Designing a nanobody against a Eubacteriales regulatory protein

The target, a regulatory protein from Eubacteriales: MDKIINIGYGNLINSEKVIAIVKPDAAPIKRVVSAAKDDGSYIDATCGKKCRSVIFTTDSRIVLAALTPDTIANRINGEVSGKSLIIK

The starting nanobody, numbered sequentially along its chain: QWQLVESGGGLVQAGGSLRLSCTASGFTASKRSIGWYRQTAGNEREWVAFIFLADYLHYADSVKGRFTISRDNAKNTVYLQMNSLKPEDTAVYYCATFRDVNGRRVGYWGQGTPVTVSS

Predicted starting complex, target first:
């Protein structure tokens, strides 16, 4: 059973597909986000607000969210006891 | 049509090394994010490593420090160098890439290459 969580503004993601949730500030992250805009793997889920997280998925999506990495991790951890995610 | 073909699997003793290859046809591998996955009998496929665009790399905790993903753009090929292999690494290894088709995320998978690590 896939676990679905809200990453802001009603945007939903399957937490089992999440590889990493990172802050957007580092140069390598900015480069990969920029490259993703050209190939269709990019999803902007910020709804016009400041991006606070970049989410990488096992099906190669790169999802921008306005929630912080800690907030998203708490939602994932609160729904699946004993399951851990990698927080960067 | 998009195709991926894995090769390089085989039997190896624990502590040994193998290099897997994932050769793409029908698309340019350097313009896509490509990942490696593995599967044991009766279990779901497990993500192992990803090379995203701009050569952003990420590894599963279970393989970090032992596996290295890379690409050779001239050969349209992505590699998984597997070092310090453990019996727990025994699986069928798949490479995959993904795109949106008609609003759905579609995965393009190779046929898999079996890896057996004996103790």
């Amino acid at each position: 059973m896939d676990k679905i969580i809200n990453i802001g503004y009603g945007n939903l993601i399957n937490s089992e597909k999440v590889i990493a949730i990172v802050k957007p500030d580092a140069a390598p992250i900015k480069r990969v986000v920029s490259a993703a805009k050209d190939d269709g793997s990019y999803i902007d889920a910020t709804c016009g607000k400041k991006c606070r997280s970049v989410i990488f998925t096992t099906d190669s999506r790169i999802v921008l969210a306005a929630l912080t990495p800690d907030t998203i991790a708490n939602r994932i951890n609160g729904e699946v006891s004993g399951k851990s995610l990698i927080i960067k | 049509q998009w195709q991926l073909v894995e090769s390089g699997g085989g039997l190896v003793q624990a502590g040994g090394s193998l290099r897997l290859s994932c050769t793409a046809s029908g698309f340019t591998a350097s313009k896509r994010s490509i990942g490696w996955y593995r599967q044991t009998a009766g279990n779901e496929r497990e993500w192992v490593a990803f090379i995203f665009l701009a050569d952003y790399l990420h590894y599963a905790d279970s393989v970090k420090g032992r596996f290295t993903i890379s690409r050779d753009n001239a050969k349209n090929t992505v590699y998984l160098q597997m070092n310090s292999l453990k019996p727990e690494d025994t699986a069928v290894y798949y490479c995959a890439t993904f795109r949106d088709v008609n609003g759905r995320r579609v995965g393009y998978w190779g046929q898999g290459t079996p890896v057996t690590v004996s103790s």

All structures and binding outcomes here are computed predictions, not measurements.

Mutant 1. The binder's Arg105, in CDR3, hydrogen-bonds to the target's Ser60 and to the backbone of Asp59 and Ser60. It also lies against Asp59 and the like-charged Arg61. What is the predicted effect of Arg105Gly on binding? Result: Strongly negative, so the starting design remains the baseline. No reliable binding arrangement emerges, probably because glycine has no side chain to supply those hydrogen bonds.

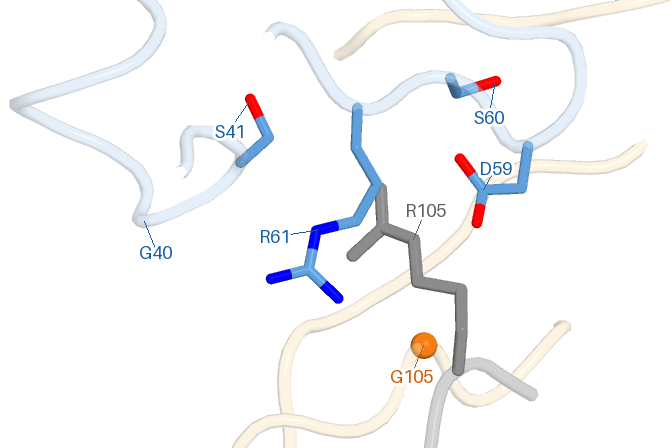
Arg105Gly beside target Asp59, Ser60 and Arg61, with the old side chain in gray, the new residue in orange and target residues in blue. Each close-up shows one of several predicted models, with close polar atoms joined by dashes; only those that persist from model to model count as bonds in the text.

Mutant 2. Arg105Lys keeps a positive charge where the binder's arginine meets target Asp59, Ser60 and Arg61. Does it strengthen, weaken or preserve binding? Result: It weakens binding greatly, by this estimate. Again the binder cannot be placed with confidence. Charge alone seems insufficient, as lysine's single amino group cannot reproduce arginine's broad, flat array of hydrogen-bond donors.

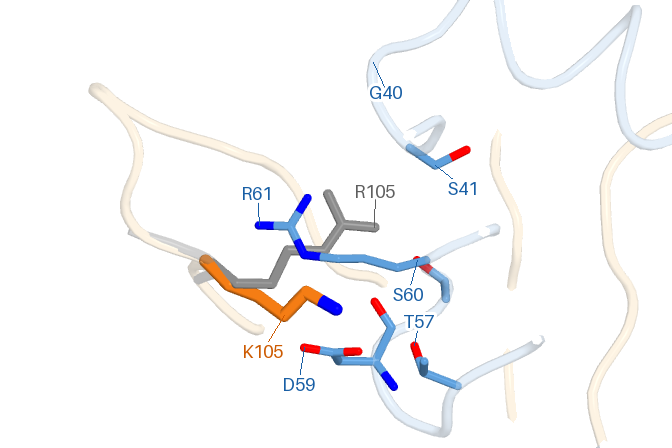
Arg105Lys, laid onto the baseline's pose, near target Asp59, Ser60 and Arg61.

Mutant 3. The binder's Tyr56, in CDR2, rests on target Ile29, Val32 and Phe56. Does Tyr56Asn gain or lose affinity compared with the baseline? Result: It loses predicted affinity. Asparagine keeps Val32 and Phe56 but misses Ile29, and the binder's Phe50, Ala54 and Arg105 each drop a contact. A small polar side chain is probably a poor cover for this hydrophobic patch.

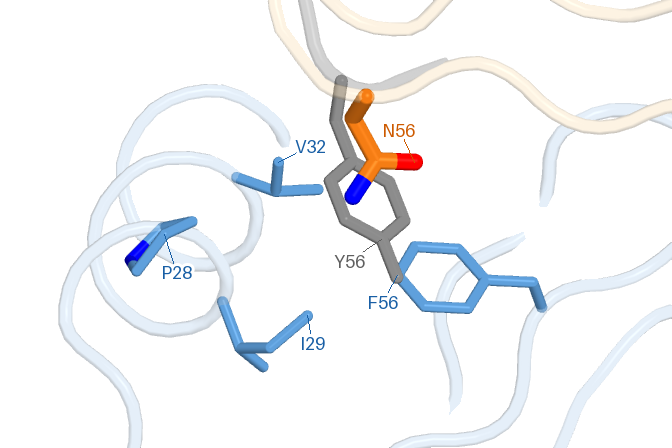
Tyr56Asn with target Pro28, Ile29, Val32 and Phe56.

Mutant 4. The binder's His58, also in CDR2, touches Ile19 on a target strand. Would swapping in His58Arg be an upgrade for binding? Result: Yes, a predicted upgrade, and it becomes the baseline. Arginine contacts both Ile19 and Ala20 of the target. No salt bridge appears, so the benefit more likely comes from its reach than from its charge.

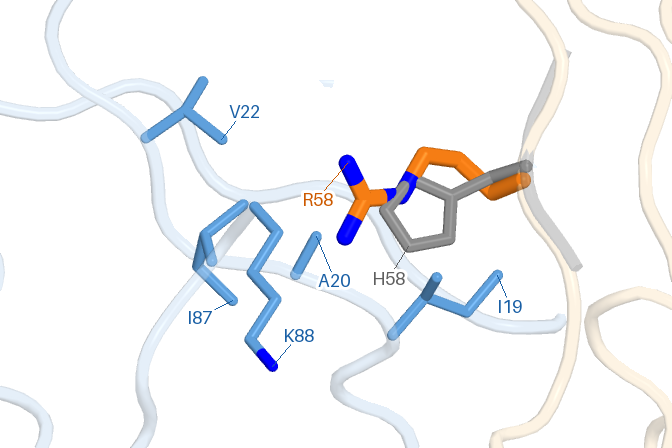
His58Arg with target Ile19, Ala20 and Val22.

Mutant 5. The binder's Ala54, in CDR2, sits against Arg31 and Val32 on a target helix. Would Ala54Tyr be worth keeping? Result: No, modelled binding declines with it. Tyrosine holds on to Arg31 but trades Val32 for Ala35, while the binder's Phe52 loses touch with target Ile19. The bulky ring may nudge the loop out of position.

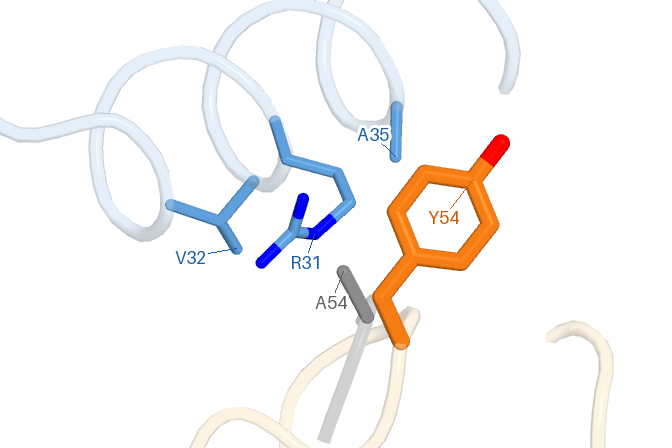
Ala54Tyr with target Arg31, Val32 and Ala35.

Mutant 6. The binder's Asp100, in CDR3, forms a salt bridge with target Arg61. Does Asp100Thr make the nanobody bind better? Result: No, predicted binding stays about the same, and the baseline keeps aspartate. Threonine instead hydrogen-bonds to the backbone of target Gly40, which may make up for the missing salt bridge.

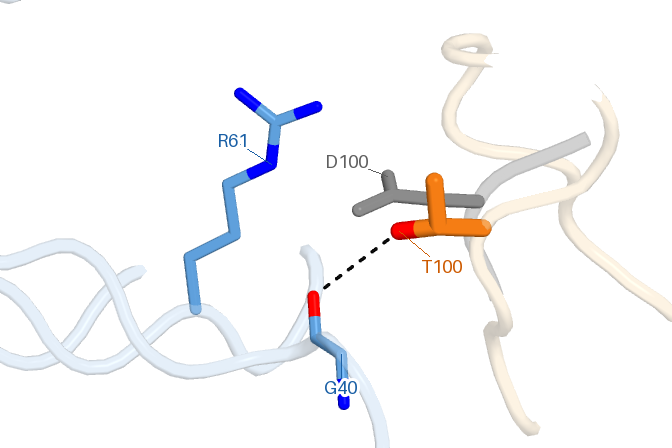
Asp100Thr with target Gly40 and Arg61.

Mutant 7. Tyr56Ile puts a branched hydrophobic side chain where the binder's ring covers target Ile29, Val32 and Phe56. What is its effect on binding? Result: Strongly negative in the prediction, which yields no dependable complex. Together with the asparagine mutant, this suggests that the site needs the size and flat face of a ring, and that hydrophobicity alone is insufficient.

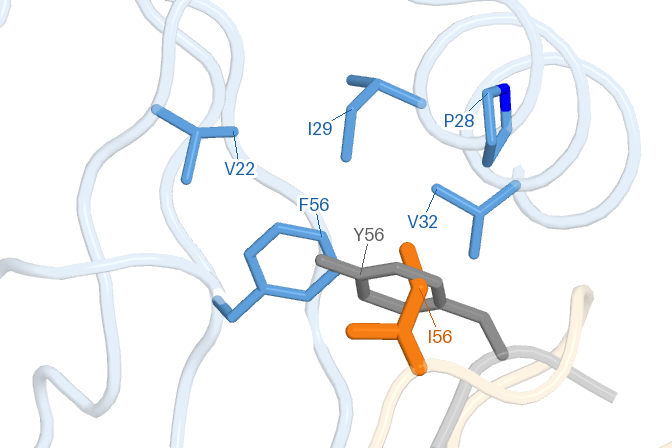
Tyr56Ile with target Pro28, Ile29, Val32 and Phe56.

Mutant 8. The baseline's Arg58 lies along target Ile19 and Ala20. Does Arg58Ile strengthen, weaken or preserve binding? Result: It strengthens binding, by this estimate, and is carried forward. Isoleucine retains both contacts and adds target Phe56, while the binder's Tyr56 now reaches target Pro28. A compact nonpolar side chain plausibly suits this hydrophobic surface better than a flexible charged one.

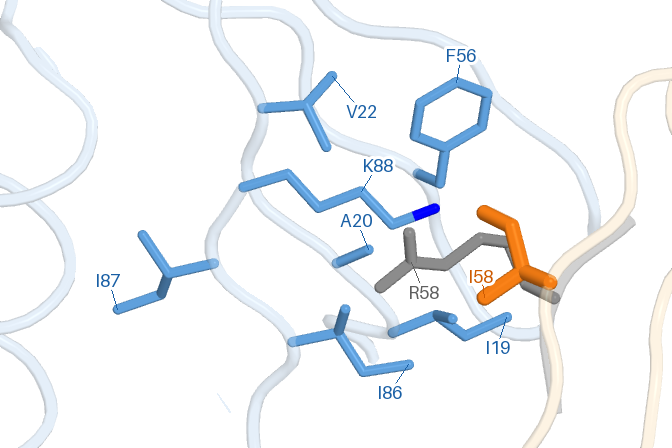
Arg58Ile with target Ile19, Ala20, Val22 and Phe56.

Mutant 9. The binder's Phe50, in CDR2, contacts target Ile19, Thr58 and Ser60. Does Phe50Leu gain or lose affinity? Result: It gains predicted affinity and joins the baseline. Leucine touches only Thr58 and Ser60, and the binder's Ile58 lets go of target Ala20. These lost contacts do not explain the improvement.

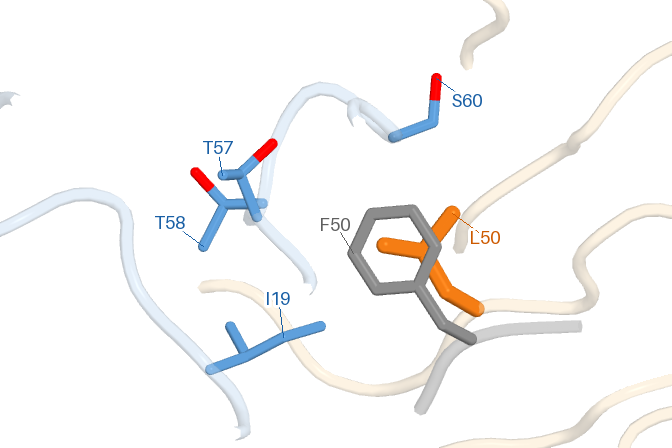
Phe50Leu with target Ile19, Thr58 and Ser60.

Mutant 10. The binder's Phe98, in CDR3, leans on Asp59 in a target loop. Would Phe98Met be an upgrade? Result: No, a predicted downgrade. Methionine still meets Asp59, but the binder's Leu53 loses its contact with target Asp39. A rigid ring may support this part of the interface better than a flexible chain.

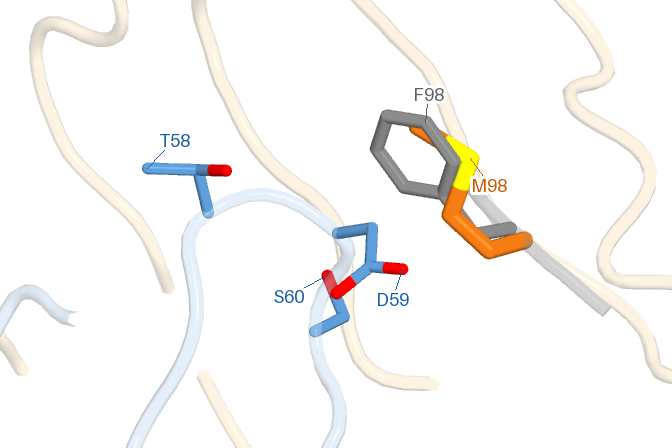
Phe98Met with target Thr58, Asp59 and Ser60.

Mutant 11. In the baseline, Phe52 of CDR2 nestles among target Ile19, Val32, Phe56, Ser60 and Ile62. If Phe52Tyr were adopted, would it be worth keeping? Result: No, computed binding declines. Tyrosine gains a hydrogen bond to the backbone of target Thr57 but loses Ile19. Elsewhere, the binder's Leu50 leaves target Ser60, and its Arg105 picks up target Ser41. The new bond probably does not repay the cost of fitting a hydroxyl into a largely nonpolar pocket.

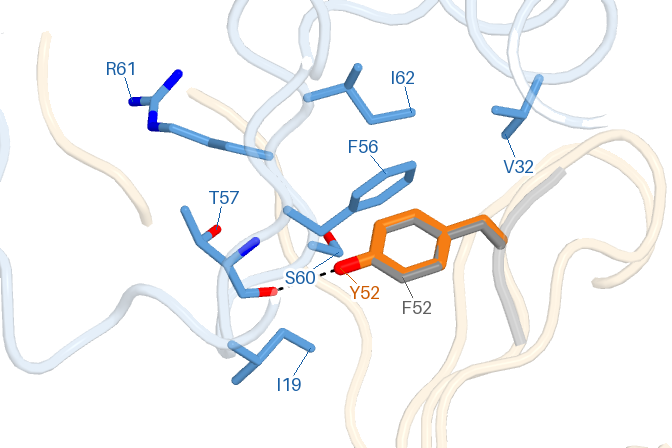
Phe52Tyr with target Ile19, Val32, Phe56, Thr57, Ser60 and Ile62.

Mutant 12. Phe98Trp enlarges the binder's ring that rests on target Asp59. Does it make the nanobody bind better? Result: No, expected binding stays about the same, so phenylalanine remains. Tryptophan makes the same contact and finds no new partner. Given the methionine result, an aromatic ring seems useful here, while extra size adds little.

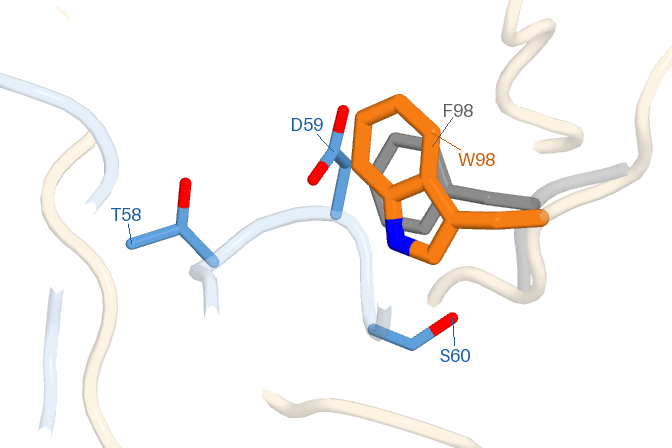
Phe98Trp with target Thr58, Asp59 and Ser60.

Mutant 13. Phe52Met replaces the binder's ring amid target Ile19, Val32, Phe56, Ser60 and Ile62 with a flexible nonpolar chain. What is the predicted effect on binding? Result: Negative. Methionine misses Ile19 and Val32, and the binder's Leu50 parts from target Thr58. The slimmer side chain apparently underfills the pocket.

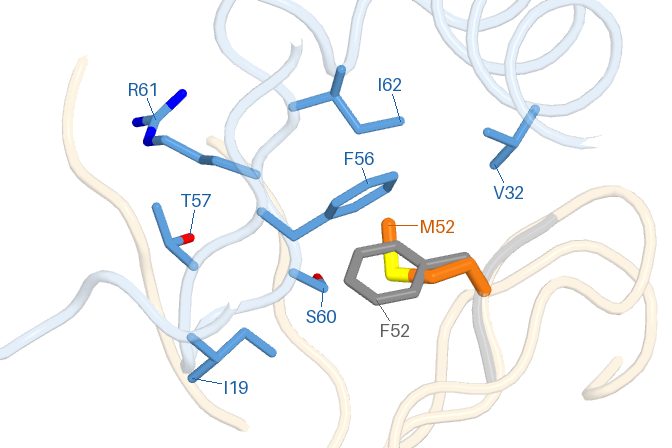
Phe52Met with target Ile19, Val32, Phe56, Ser60 and Ile62.

Mutant 14. Arg105Thr removes the binder's positive charge near target Arg61 and shortens the side chain that bonds to Asp59 and Ser60. Does it strengthen, weaken or preserve binding? Result: It weakens binding sharply, by this estimate. Threonine hydrogen-bonds only to Arg61. Other contacts shift: the binder's Ser33 and Tyr37 engage target Ser60, its Leu50 trades Ser60 for Ile19, and its Phe52 and Leu53 each lose a partner. Any relief of charge repulsion seems outweighed by the lost grip on Asp59 and Ser60.

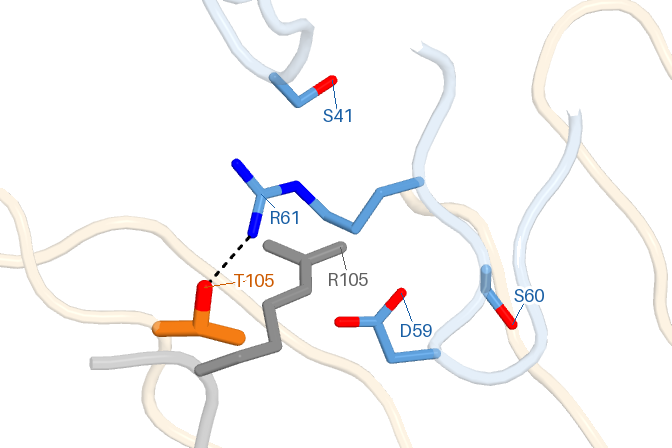
Arg105Thr with target Ser41, Asp59, Ser60 and Arg61.

Mutant 15. Arg105Gln offers a fairly long, neutral hydrogen-bond donor where the binder's arginine spans target Asp59, Ser60 and Arg61. Does this mutant gain or lose affinity? Result: It loses a great deal of predicted affinity. Glutamine still lies against Asp59 and Arg61, keeps the bond to the Asp59 backbone and adds one to Arg61. However, the bonds to Ser60 vanish, as does the salt bridge from the binder's Asp100. Since mutant 6 tolerates losing that bridge, the Ser60 bonds are the likelier cause.

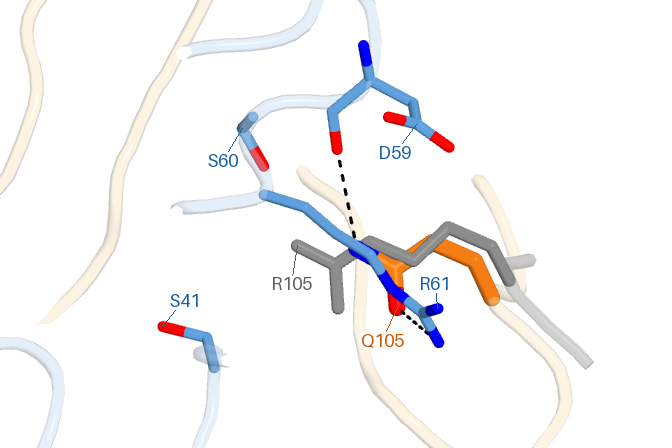
Arg105Gln with target Ser41, Asp59, Ser60 and Arg61.

Mutant 16. The binder's Leu53, in CDR2, touches Ala35 and Asp39 on the target helix. Would Leu53Phe be an upgrade? Result: No, a predicted downgrade. Phenylalanine keeps both contacts and adds target Val32, Ala36 and Ile62. The contacts alone do not account for the decline, though the larger ring may crowd the site.

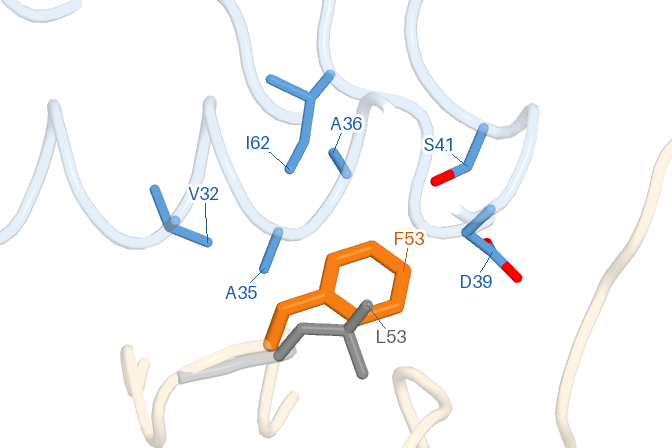
Leu53Phe with target Val32, Ala35, Ala36, Asp39 and Ile62.

The best design is mutant 9, which carries Phe50Leu and His58Ile, the latter reached by way of arginine. It is predicted to bind far better than the starting nanobody, and its interface is modelled with confidence.

Its sequence: QWQLVESGGGLVQAGGSLRLSCTASGFTASKRSIGWYRQTAGNEREWVALIFLADYLIYADSVKGRFTISRDNAKNTVYLQMNSLKPEDTAVYYCATFRDVNGRRVGYWGQGTPVTVSS

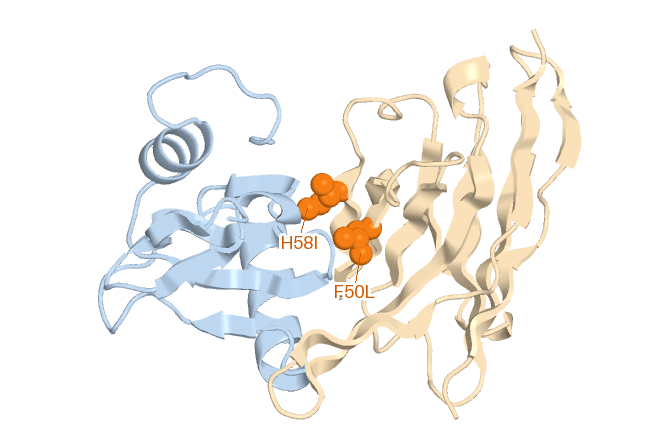
The whole final complex, with the target pale blue, the binder pale orange and the changed side chains, Leu50 and Ile58, as orange spheres.

What does this target want from a binder? The predictions favor a polar anchor beside a closely fitted hydrophobic patch. The anchor is the binder's Arg105, hydrogen-bonded to target Asp59 and Ser60. Despite the like charge nearby, it far outperforms glycine, lysine, threonine and glutamine. The patch, around target Ile19, Ile29, Val32, Phe56 and Ile62, is best covered by phenylalanine at binder position 52, tyrosine at 56 and isoleucine at 58, with leucine preferred to phenylalanine at neighboring position 50.

Around these, the predictions favor the binder's Leu53 and Ala54 against the target helix and an aromatic ring at 98, while position 100 accepts aspartate or threonine. The framework's Tyr37 and Trp47 also touch the target but remain untested. The changes to avoid are replacing Arg105, removing the rings at 52, 56 or 98, adding a hydroxyl at 52, and putting bulky rings at 53 or 54, even when they add contacts.